# An antibody Fv against the Clostridial protease Prp

This site on Prp sets acidic side chains and polar backbone groups right beside small hydrophobic patches. A binder has to cover the greasy parts while replacing the water it strips from the polar ones, across a helix, a strand and the adjoining loops.

The target is the ribosomal processing cysteine protease Prp from Clostridia: MTTVEVYRGPDGLLRGFRAQGHAGAGTSGRDIVCAAVSALTQTAVNALETVAGVQTHPTVDEDAGLLECVLPQGLDAQRARTADIVLRTVRQGLMDIQTSYPRHVRVLLKEWR

The starting Fv is: VH: EVKLLESGPGLVQPSQTLSLTCTVSGFSLNSGLFSWVRQPPGKGLEWIAAISSKGDEYYNSALKSRLSINRDTSKSQVFLKMNSLQTEDTAIYFCTRLEKIRQYFYWGPGTMVTVSS VL: DIQMTQSPPSLSASLGDKVTITCQASQDVKILLAWYQQKPGKAPRQLIRYASLSLLGTPSRFSGSGSGRDFSFSISNVASEDIASYYCLQNRELFTFGAGTKLEIK

This is the structural model for those sequences.
């Protein structure tokens, strides 16, 4: 089971995410789902910088299957809004994977602070 | 937030063993790839060794017979040993970290090692 | 081992010029190539990641391009603060730096 928690700030804008775990399916199903989640979450990390102009410092633990990425504090409104669009786009992709593989992927919305 | 800090003996004699330490803060050693890079005065950059988050060791093939890279995850330290030092090993030695998703390299300020009798 | 052939070894430019530095890999490194600026007495500063993506804080006049084995780095509108040595680095298989290019202003 791969769990992706998407963080929402008090202003309703997304603030980041935490992906953890492994898909847990048999060999064939696990590889496909893990690859899809990894592609989307790594894209989010890079797109926050290349599209939104927001540098982040992601936390990675390969043994735990962890990737966490959180926006810095104090972003101006334009960069915060663009980052929100990037994160919402990625969340949509993760939810589409969840629809296809509900036993292997769980996408949750969590309040940030 | 991220800091890499090299420490070493400064001056060593030929034929002796160099021991360098990189102290890491702001990252776990179980994330990223840590390397040693050297630069002789007035010359270019040369990668010499790396250690992965899983402890796999990698060496520059030209230097491999003289090198050992290790780590202590509990102290957040990466170590380099180089045997049989010669004057040509005089260089600034840098500790680096590669974050693979973004392809960002983090560098310490470097430590000067002079090999001289 | 992957060899990186960087050229030219030195450049002399006038302010406002465009200069180009190249690196050629002995094997396919895909886009796992970085470009660095190093000023005397300082640690290298990374300018470009993934062959063509600027880091935040990299002036827009710096650019990189290429994939596979052939890579270019350009400085448009050269300024006096661009006096430095420049290096490429491949990290597809271990790490290999180019020999460097020293940029001077006429």
């Amino acid at each position: 089971m791969t769990t992706v928690e998407v963080y929402r700030g008090p202003d309703g804008l997304l603030r980041g995410f935490r992906a953890q775990g492994h898909a847990g399916a048999g060999t064939s199903g696990r590889d496909i789902v893990c690859a899809a989640v990894s592609a989307l979450t790594q894209t989010a990390v890079n797109a926050l910088e290349t599209v939104a102009g927001v540098q982040t410092h992601p936390t990675v633990d390969e043994d735990a299957g962890l990737l966490e990425c959180v926006l810095p504090q104090g972003l101006d409104a334009q960069r915060a809004r663009t980052a929100d669009i990037v994160l919402r786009t990625v969340r949509q992709g993760l939810m589409d994977i969840q629809t296809s593989y509900p036993r292997h992927v769980r996408v949750l919305l969590k309040e940030w602070r | 937030e991220v800091k890499l800090l090299e420490s070493g003996p400064g001056l060593v004699q030929p034929s002796q063993t160099l021991s360098l330490t990189c102290t890491v803060s702001g990252f776990s050693l179980n994330s990223g790839l840590f390397s040693w890079v050297r630069q002789p005065p007035g010359k270019g950059l040369e990668w010499i060794a790396a250690i992965s988050s899983k402890g796999d060791e990698y060496y520059n093939s030209a230097l491999k017979s003289r090198l050992s890279i290790n780590r202590d995850t509990s102290k957040s330290q990466v170590f380099l040993k180089m045997n049989s030092l010669q004057t040509e090993d005089t260089a600034i030695y840098f500790c680096t970290r590669l974050e693979k998703i973004r392809q960002y390299f983090y560098w310490g300020p470097g430590t000067m090692v002079t090999v001289s009798s | 081992d992957i060899q990186m052939t960087q050229s030219p070894p030195s450049l002399s430019a006038s302010l406002g010029d465009k200069v180009t530095i190249t690196c050629q890999a002995s094997q396919d490194v895909k886009i796992l190539l970085a470009w660095y600026q190093q000023k005397p007495g300082k640690a290298p500063r990374q300018l470009i990641r993934y062959a063509s993506l600027s880091l935040l804080g990299t002036p827009s006049r710096f650019s990189g391009s290429g994939s596979g084995r052939d890579f270019s780095f350009s400085i448009s509108n050269v300024a006096s603060e661009d006096i430095a040595s420049y290096y490429c680095l491949q990290n597809r298989e271990l790490f290999t730096f180019g020999a460097g290019t020293k940029l001077e202003i006429k």

Heavy- and light-chain residues carry the prefixes H: and L:, and target residues have none. Numbering runs sequentially along each chain. Every structure and every change in binding here comes from a computer model, with no laboratory measurement behind it.

At the start, H:Ile101 and H:Arg102 of CDR-H3 lie against target Val45 and its surroundings. CDR-H1 and CDR-H2 reach Val60 and Glu62, while the light chain meets Asn46, Glu49 and the following loop. Each design is made from, and compared with, the best so far, called the incumbent.

## CDR-H1 and the target strand

The first design changes H:serine 31 to glycine, and the predicted effect is positive. The serine's hydrogen bond to the Val60 backbone goes, but neighbouring H:Asn30 gains a backbone-to-backbone hydrogen bond with Glu62. Glycine's flexibility probably lets the loop settle against the target's main chain. This design becomes the incumbent.

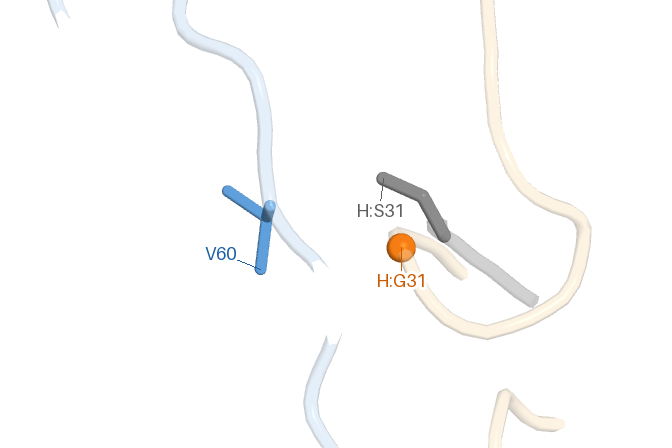
H:serine 31 to glycine beside target Val60, with the old side chain in gray, the new one in orange and the target in blue. Dashes in these pictures mark polar contacts in a single prediction; the description keeps to bonds found in a majority of the models.

Changing H:glycine 31 to threonine has a negative predicted effect. Threonine rests against Val60, which glycine only grazes, yet the backbone bond between H:Asn30 and Glu62 disappears. The loop's shape seems to matter more than the added contact, and glycine stays.

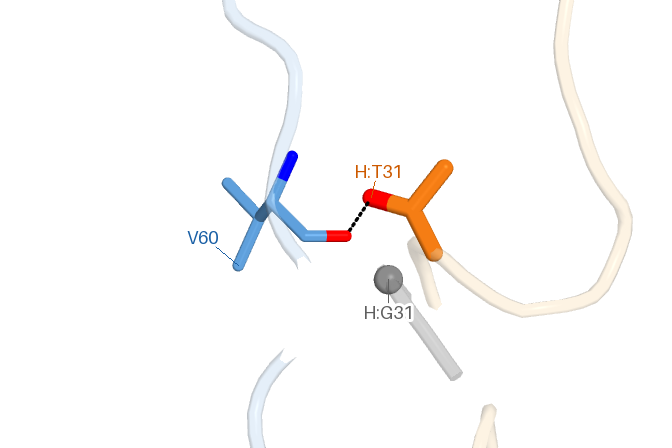
H:glycine 31 to threonine beside target Val60.

## The light chain and the target helix

The next design combines H:asparagine 30 to glycine, L:tyrosine 50 to proline and L:leucine 56 to valine. The predicted effect is negative. H:Gly30 keeps the backbone bond to Glu62 but cannot bond to Asp63, and L:Pro50 gives up a faint contact with Asn46. L:Val56 covers the same residues as leucine and adds a backbone hydrogen bond to Glu49, while L:Arg49 loses its salt bridge to that glutamate. The broken bridge may contribute, but no single mutation can be blamed.

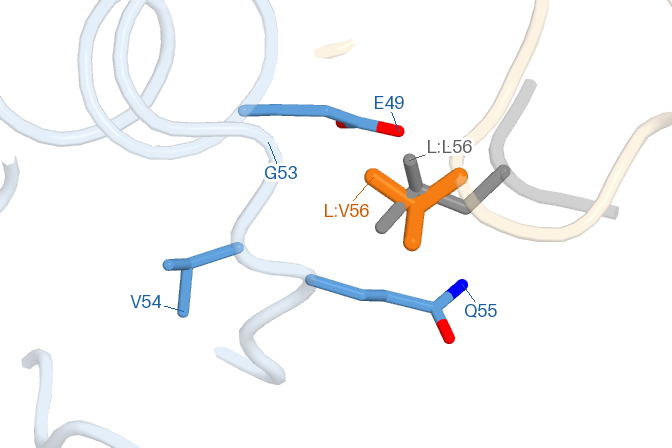
L:leucine 56 to valine with target Glu49, Gly53, Val54 and Gln55.

For L:leucine 53 to serine, the predicted effect is also negative. This CDR-L2 leucine only brushes Thr50, and serine makes no lasting contact. So small a loss does not clearly explain the result.

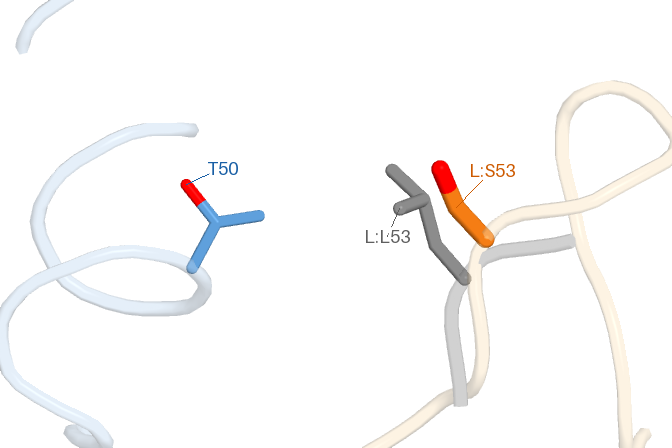
L:leucine 53 to serine near target Thr50.

Mutating the framework residue L:arginine 49 to isoleucine has a strongly negative predicted effect, and the model finds no reliable binding pose. Arginine hydrogen-bonds to Asn46 and forms a salt bridge with Glu49. A hydrocarbon side chain can do neither.

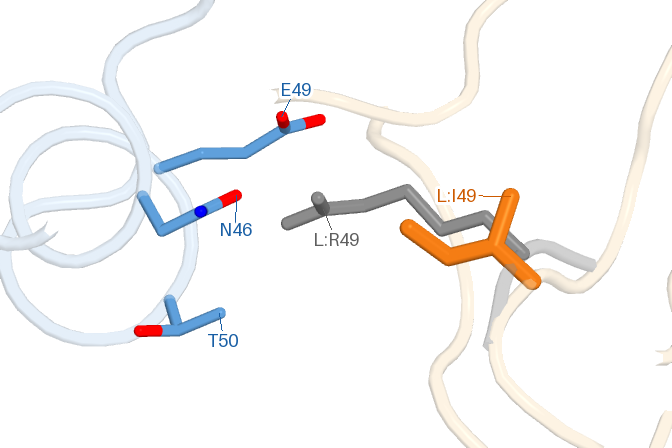
L:arginine 49 to isoleucine, overlaid on the earlier pose, with target Asn46, Glu49 and Thr50.

With L:arginine 49 to glycine, the predicted effect is again strongly negative and the pose uncertain. Glycine has no side chain to clash, so both results likely reflect the loss of what arginine supplies.

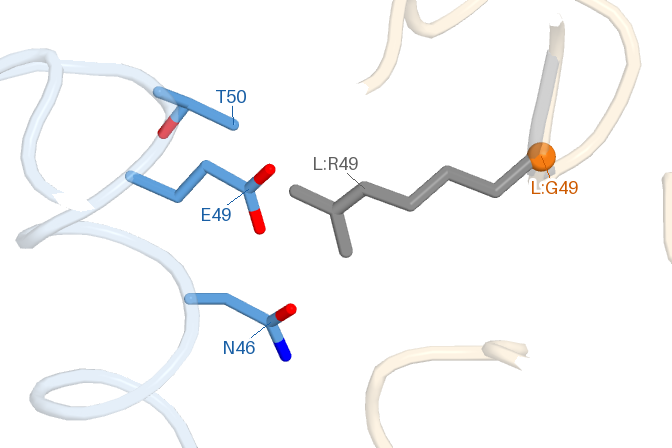
L:arginine 49 to glycine, overlaid on the earlier pose, with target Asn46, Glu49 and Thr50.

In CDR-L2, L:leucine 55 to asparagine gives a large negative predicted effect, with no dependable pose. The leucine hardly meets Glu49, so its target contacts do not account for this. It may support the shape of its own loop.

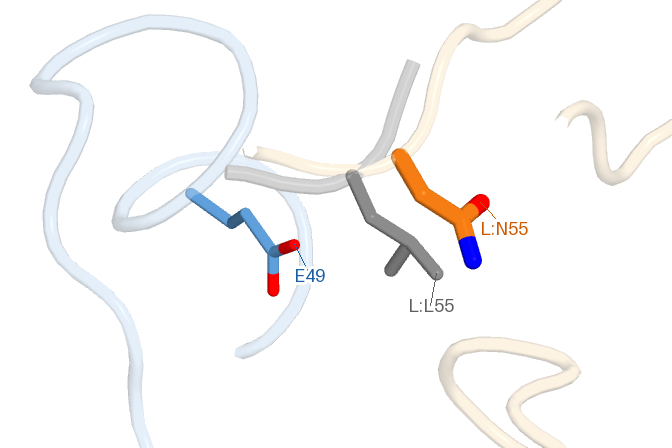
L:leucine 55 to asparagine near target Glu49.

## The acidic loop and the helix face

Together, H:glycine 31 to aspartate, H:serine 53 to valine and L:leucine 56 to valine have a negative predicted effect. H:Asp31 lies against Thr59 and Val60 and bonds to the Val60 backbone. As with serine and threonine there, however, the backbone bond from H:Asn30 to Glu62 is absent. H:Val53 touches Glu62 without serine's hydrogen bond, and L:Val56 retains only Glu49, leaving Gly53, Val54 and Gln55. Elsewhere, H:Tyr104 gains contact and a hydrogen bond with Glu49, and H:Tyr106 leaves His57. Any of the mutations could contribute to the decline.

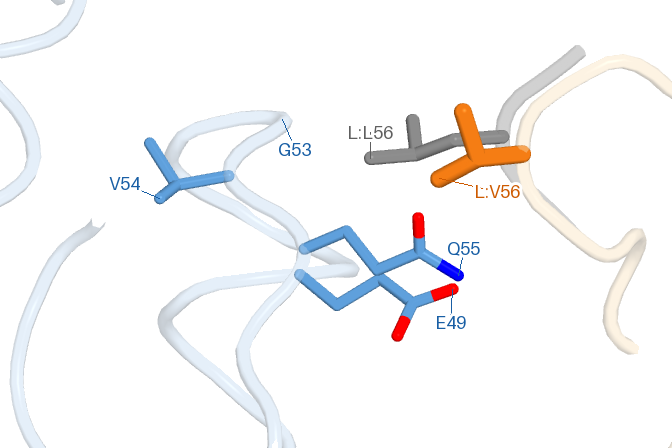
L:leucine 56 to valine with target Glu49, Gly53, Val54 and Gln55.

The predicted effect of L:arginine 49 to lysine is strongly negative, and the model cannot place the Fv with confidence. Lysine keeps the positive charge, so charge alone appears insufficient. Arginine's longer reach and broad guanidinium group are probably needed to engage Asn46 and Glu49 together.

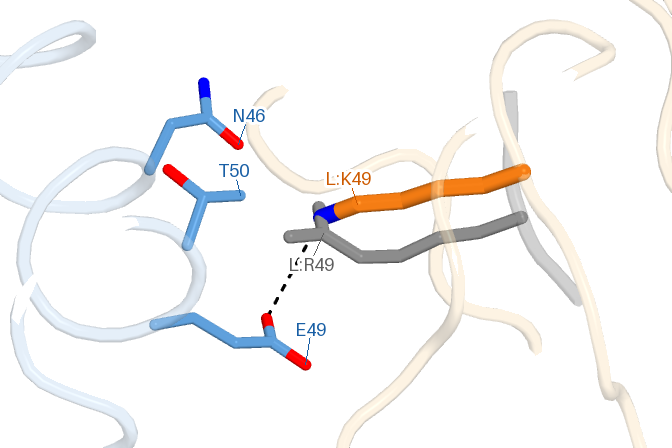
L:arginine 49 to lysine with target Asn46, Glu49 and Thr50.

Changing H:asparagine 30 to methionine is predicted to be about neutral. The hydrogen bond to Asp63 is lost and the backbone bond to Glu62 survives, suggesting that the main chain does the useful work here. The incumbent keeps asparagine.

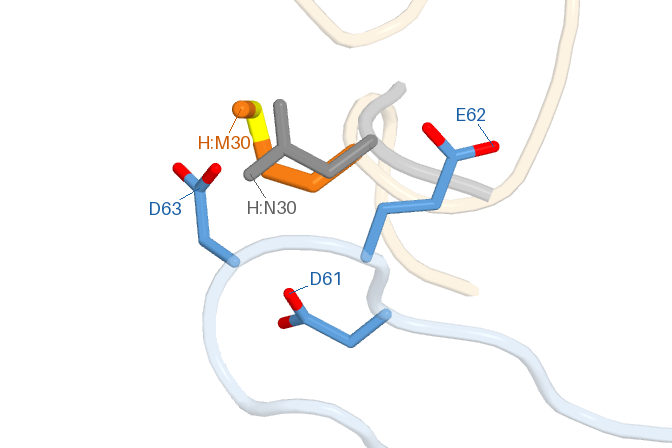
H:asparagine 30 to methionine with target Asp61, Glu62 and Asp63.

For H:serine 28 to isoleucine, the predicted effect is likewise neutral, and the mutation is not kept. Serine skims Val60 and Asp61, and isoleucine skims only Asp61. Neither engages the strand much.

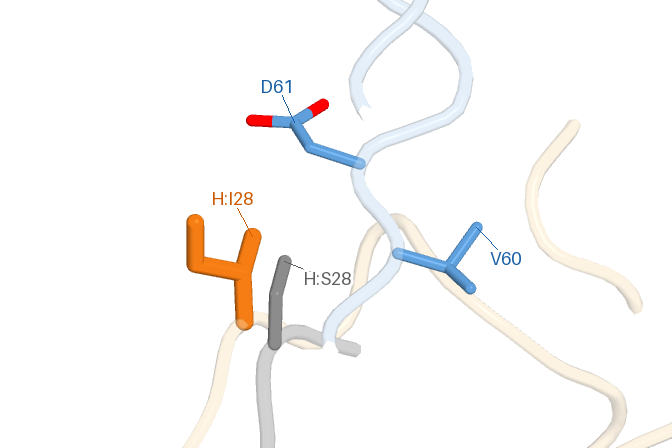
H:serine 28 to isoleucine near target Val60 and Asp61.

A design with H:glycine 31 to serine, H:glutamine 103 to asparagine and L:leucine 55 to asparagine has a strongly negative predicted effect and no trustworthy pose. H:Gln103 has no stable target contact to lose, and serine restores the less favourable starting residue. L:Asn55 causes a similar collapse alone, so it could be sufficient here.

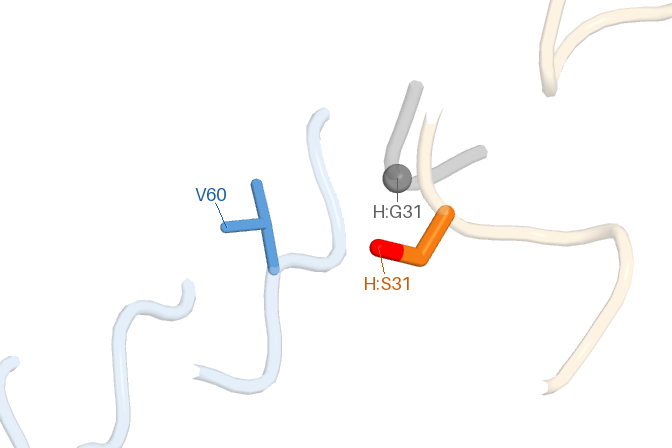
H:glycine 31 to serine beside target Val60.

## The rim of the interface

Mutating L:leucine 56 to phenylalanine has a positive predicted effect. The ring lies against the same residues as leucine: Glu49, Gly53, Val54 and Gln55. Its broad, flat face may cover this patch better, particularly where Gly53 leaves the backbone accessible. H:Tyr104 gains a hydrogen bond to Glu49, while H:Glu99 leaves Pro58 and H:Tyr106 loses its contact and hydrogen bond with His57. This design is the new incumbent.

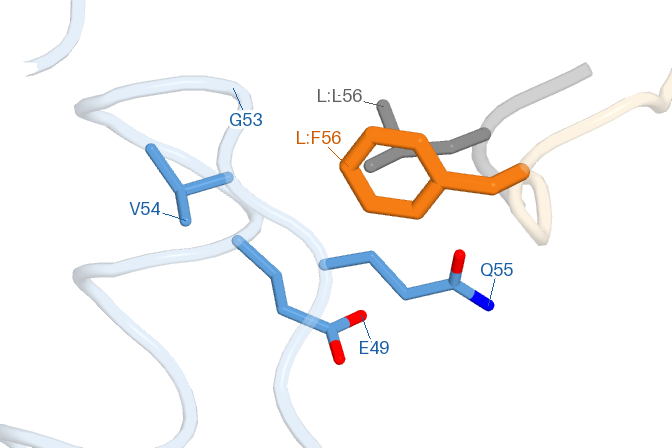
L:leucine 56 to phenylalanine with target Glu49, Gly53, Val54 and Gln55.

For H:serine 53 to glycine, L:arginine 92 to lysine and L:leucine 94 to glycine together, the predicted effect is positive. H:Gly53 gives up serine's hydrogen bond and most of its contact with Glu62, but the H:Gly32 backbone now bonds to that residue. H:Asn30 trades its bond with Asp63 for a bond and close contact with Asp61. Neither CDR-L3 position holds a target contact before or after. Extra room for CDR-H1 is a plausible explanation, although the mutations are not tested separately. All three enter the incumbent.

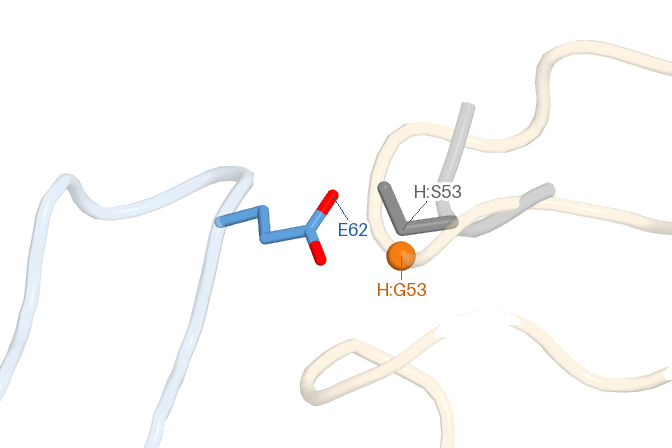
H:serine 53 to glycine beside target Glu62.

Combining H:tyrosine 106 to phenylalanine, L:serine 54 to proline and L:glutamate 93 to asparagine gives a roughly neutral predicted effect. None of these positions touches the target consistently in either design, and the incumbent stands.

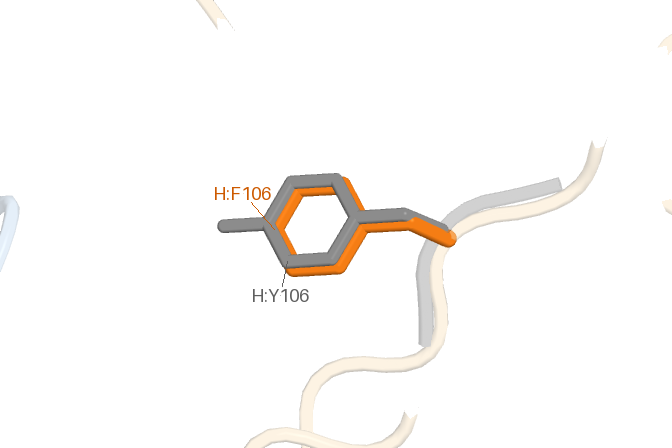
H:tyrosine 106 to phenylalanine, with no target residue close enough to draw.

With H:lysine 54 to tyrosine, L:arginine 49 to valine and L:phenylalanine 56 to asparagine, the predicted effect is strongly negative and no confident complex emerges. The design replaces a lysine lying against Glu62, the arginine that joins Asn46 and Glu49, and the ring over Gly53. Earlier replacements of L:Arg49 suggest that its loss could suffice, leaving the other mutations hard to judge.

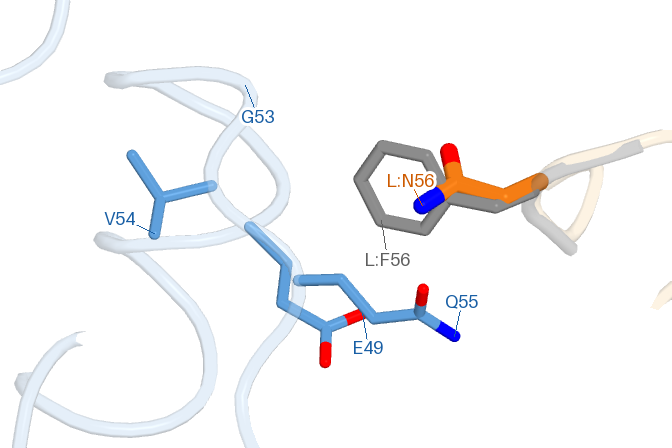
L:phenylalanine 56 to asparagine, overlaid on the earlier pose, with target Glu49, Gly53, Val54 and Gln55.

The predicted effect of H:phenylalanine 27 to threonine is close to neutral. Neither residue makes steady target contact. The backbone bond from H:Gly32 to Glu62 drops out with little apparent cost, so it may not be essential. The incumbent is unchanged.

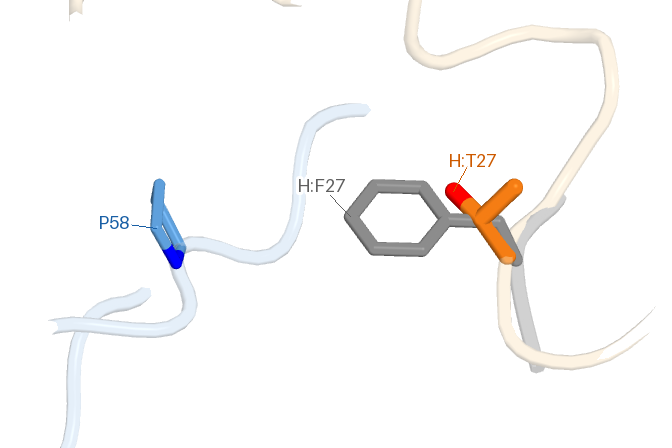
H:phenylalanine 27 to threonine with target Pro58.

## The whole interface

The best design carries H:Gly31, H:Gly53, L:Phe56, L:Lys92 and L:Gly94. It is predicted to bind far better than the start, with a confidently modelled interface.

Its sequence is: VH: EVKLLESGPGLVQPSQTLSLTCTVSGFSLNGGLFSWVRQPPGKGLEWIAAISGKGDEYYNSALKSRLSINRDTSKSQVFLKMNSLQTEDTAIYFCTRLEKIRQYFYWGPGTMVTVSS VL: DIQMTQSPPSLSASLGDKVTITCQASQDVKILLAWYQQKPGKAPRQLIRYASLSLFGTPSRFSGSGSGRDFSFSISNVASEDIASYYCLQNKEGFTFGAGTKLEIK

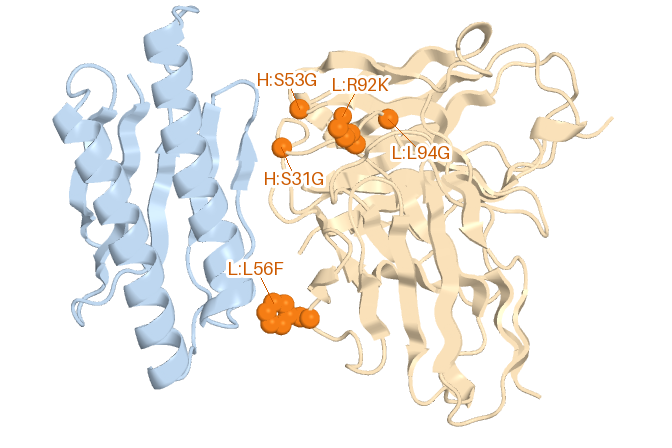
The final complex, with the target in pale blue, the binder in pale orange and side chains that differ from the start as orange spheres.

At the target helix, the predictions favor L:Arg49 facing Asn46 and Glu49, and not even lysine substitutes for it. H:Tyr104 and H:Arg102 also engage Glu49, and the arginine lies along Val45 and Pro58 and bonds to the Thr56 backbone. Hydrophobic H:Ile101 fits against Gln42, Val45 and Leu67, with its backbone bonded to Asn46. These three CDR-H3 residues are never varied, so their roles rest on the modelled structure alone.

Over Gly53 to Gln55, the predictions favor aromatic L:Phe56. At Asp61 and Glu62 they favor a close approach by the CDR-H1 backbone, with H:Gly31 and, less certainly, H:Gly53, while H:Lys54 rests against Glu62. They argue against replacing L:Arg49, adding a side chain at H:31, or exchanging L:Leu53 and L:Leu55 for small polar residues, however little those leucines touch the target.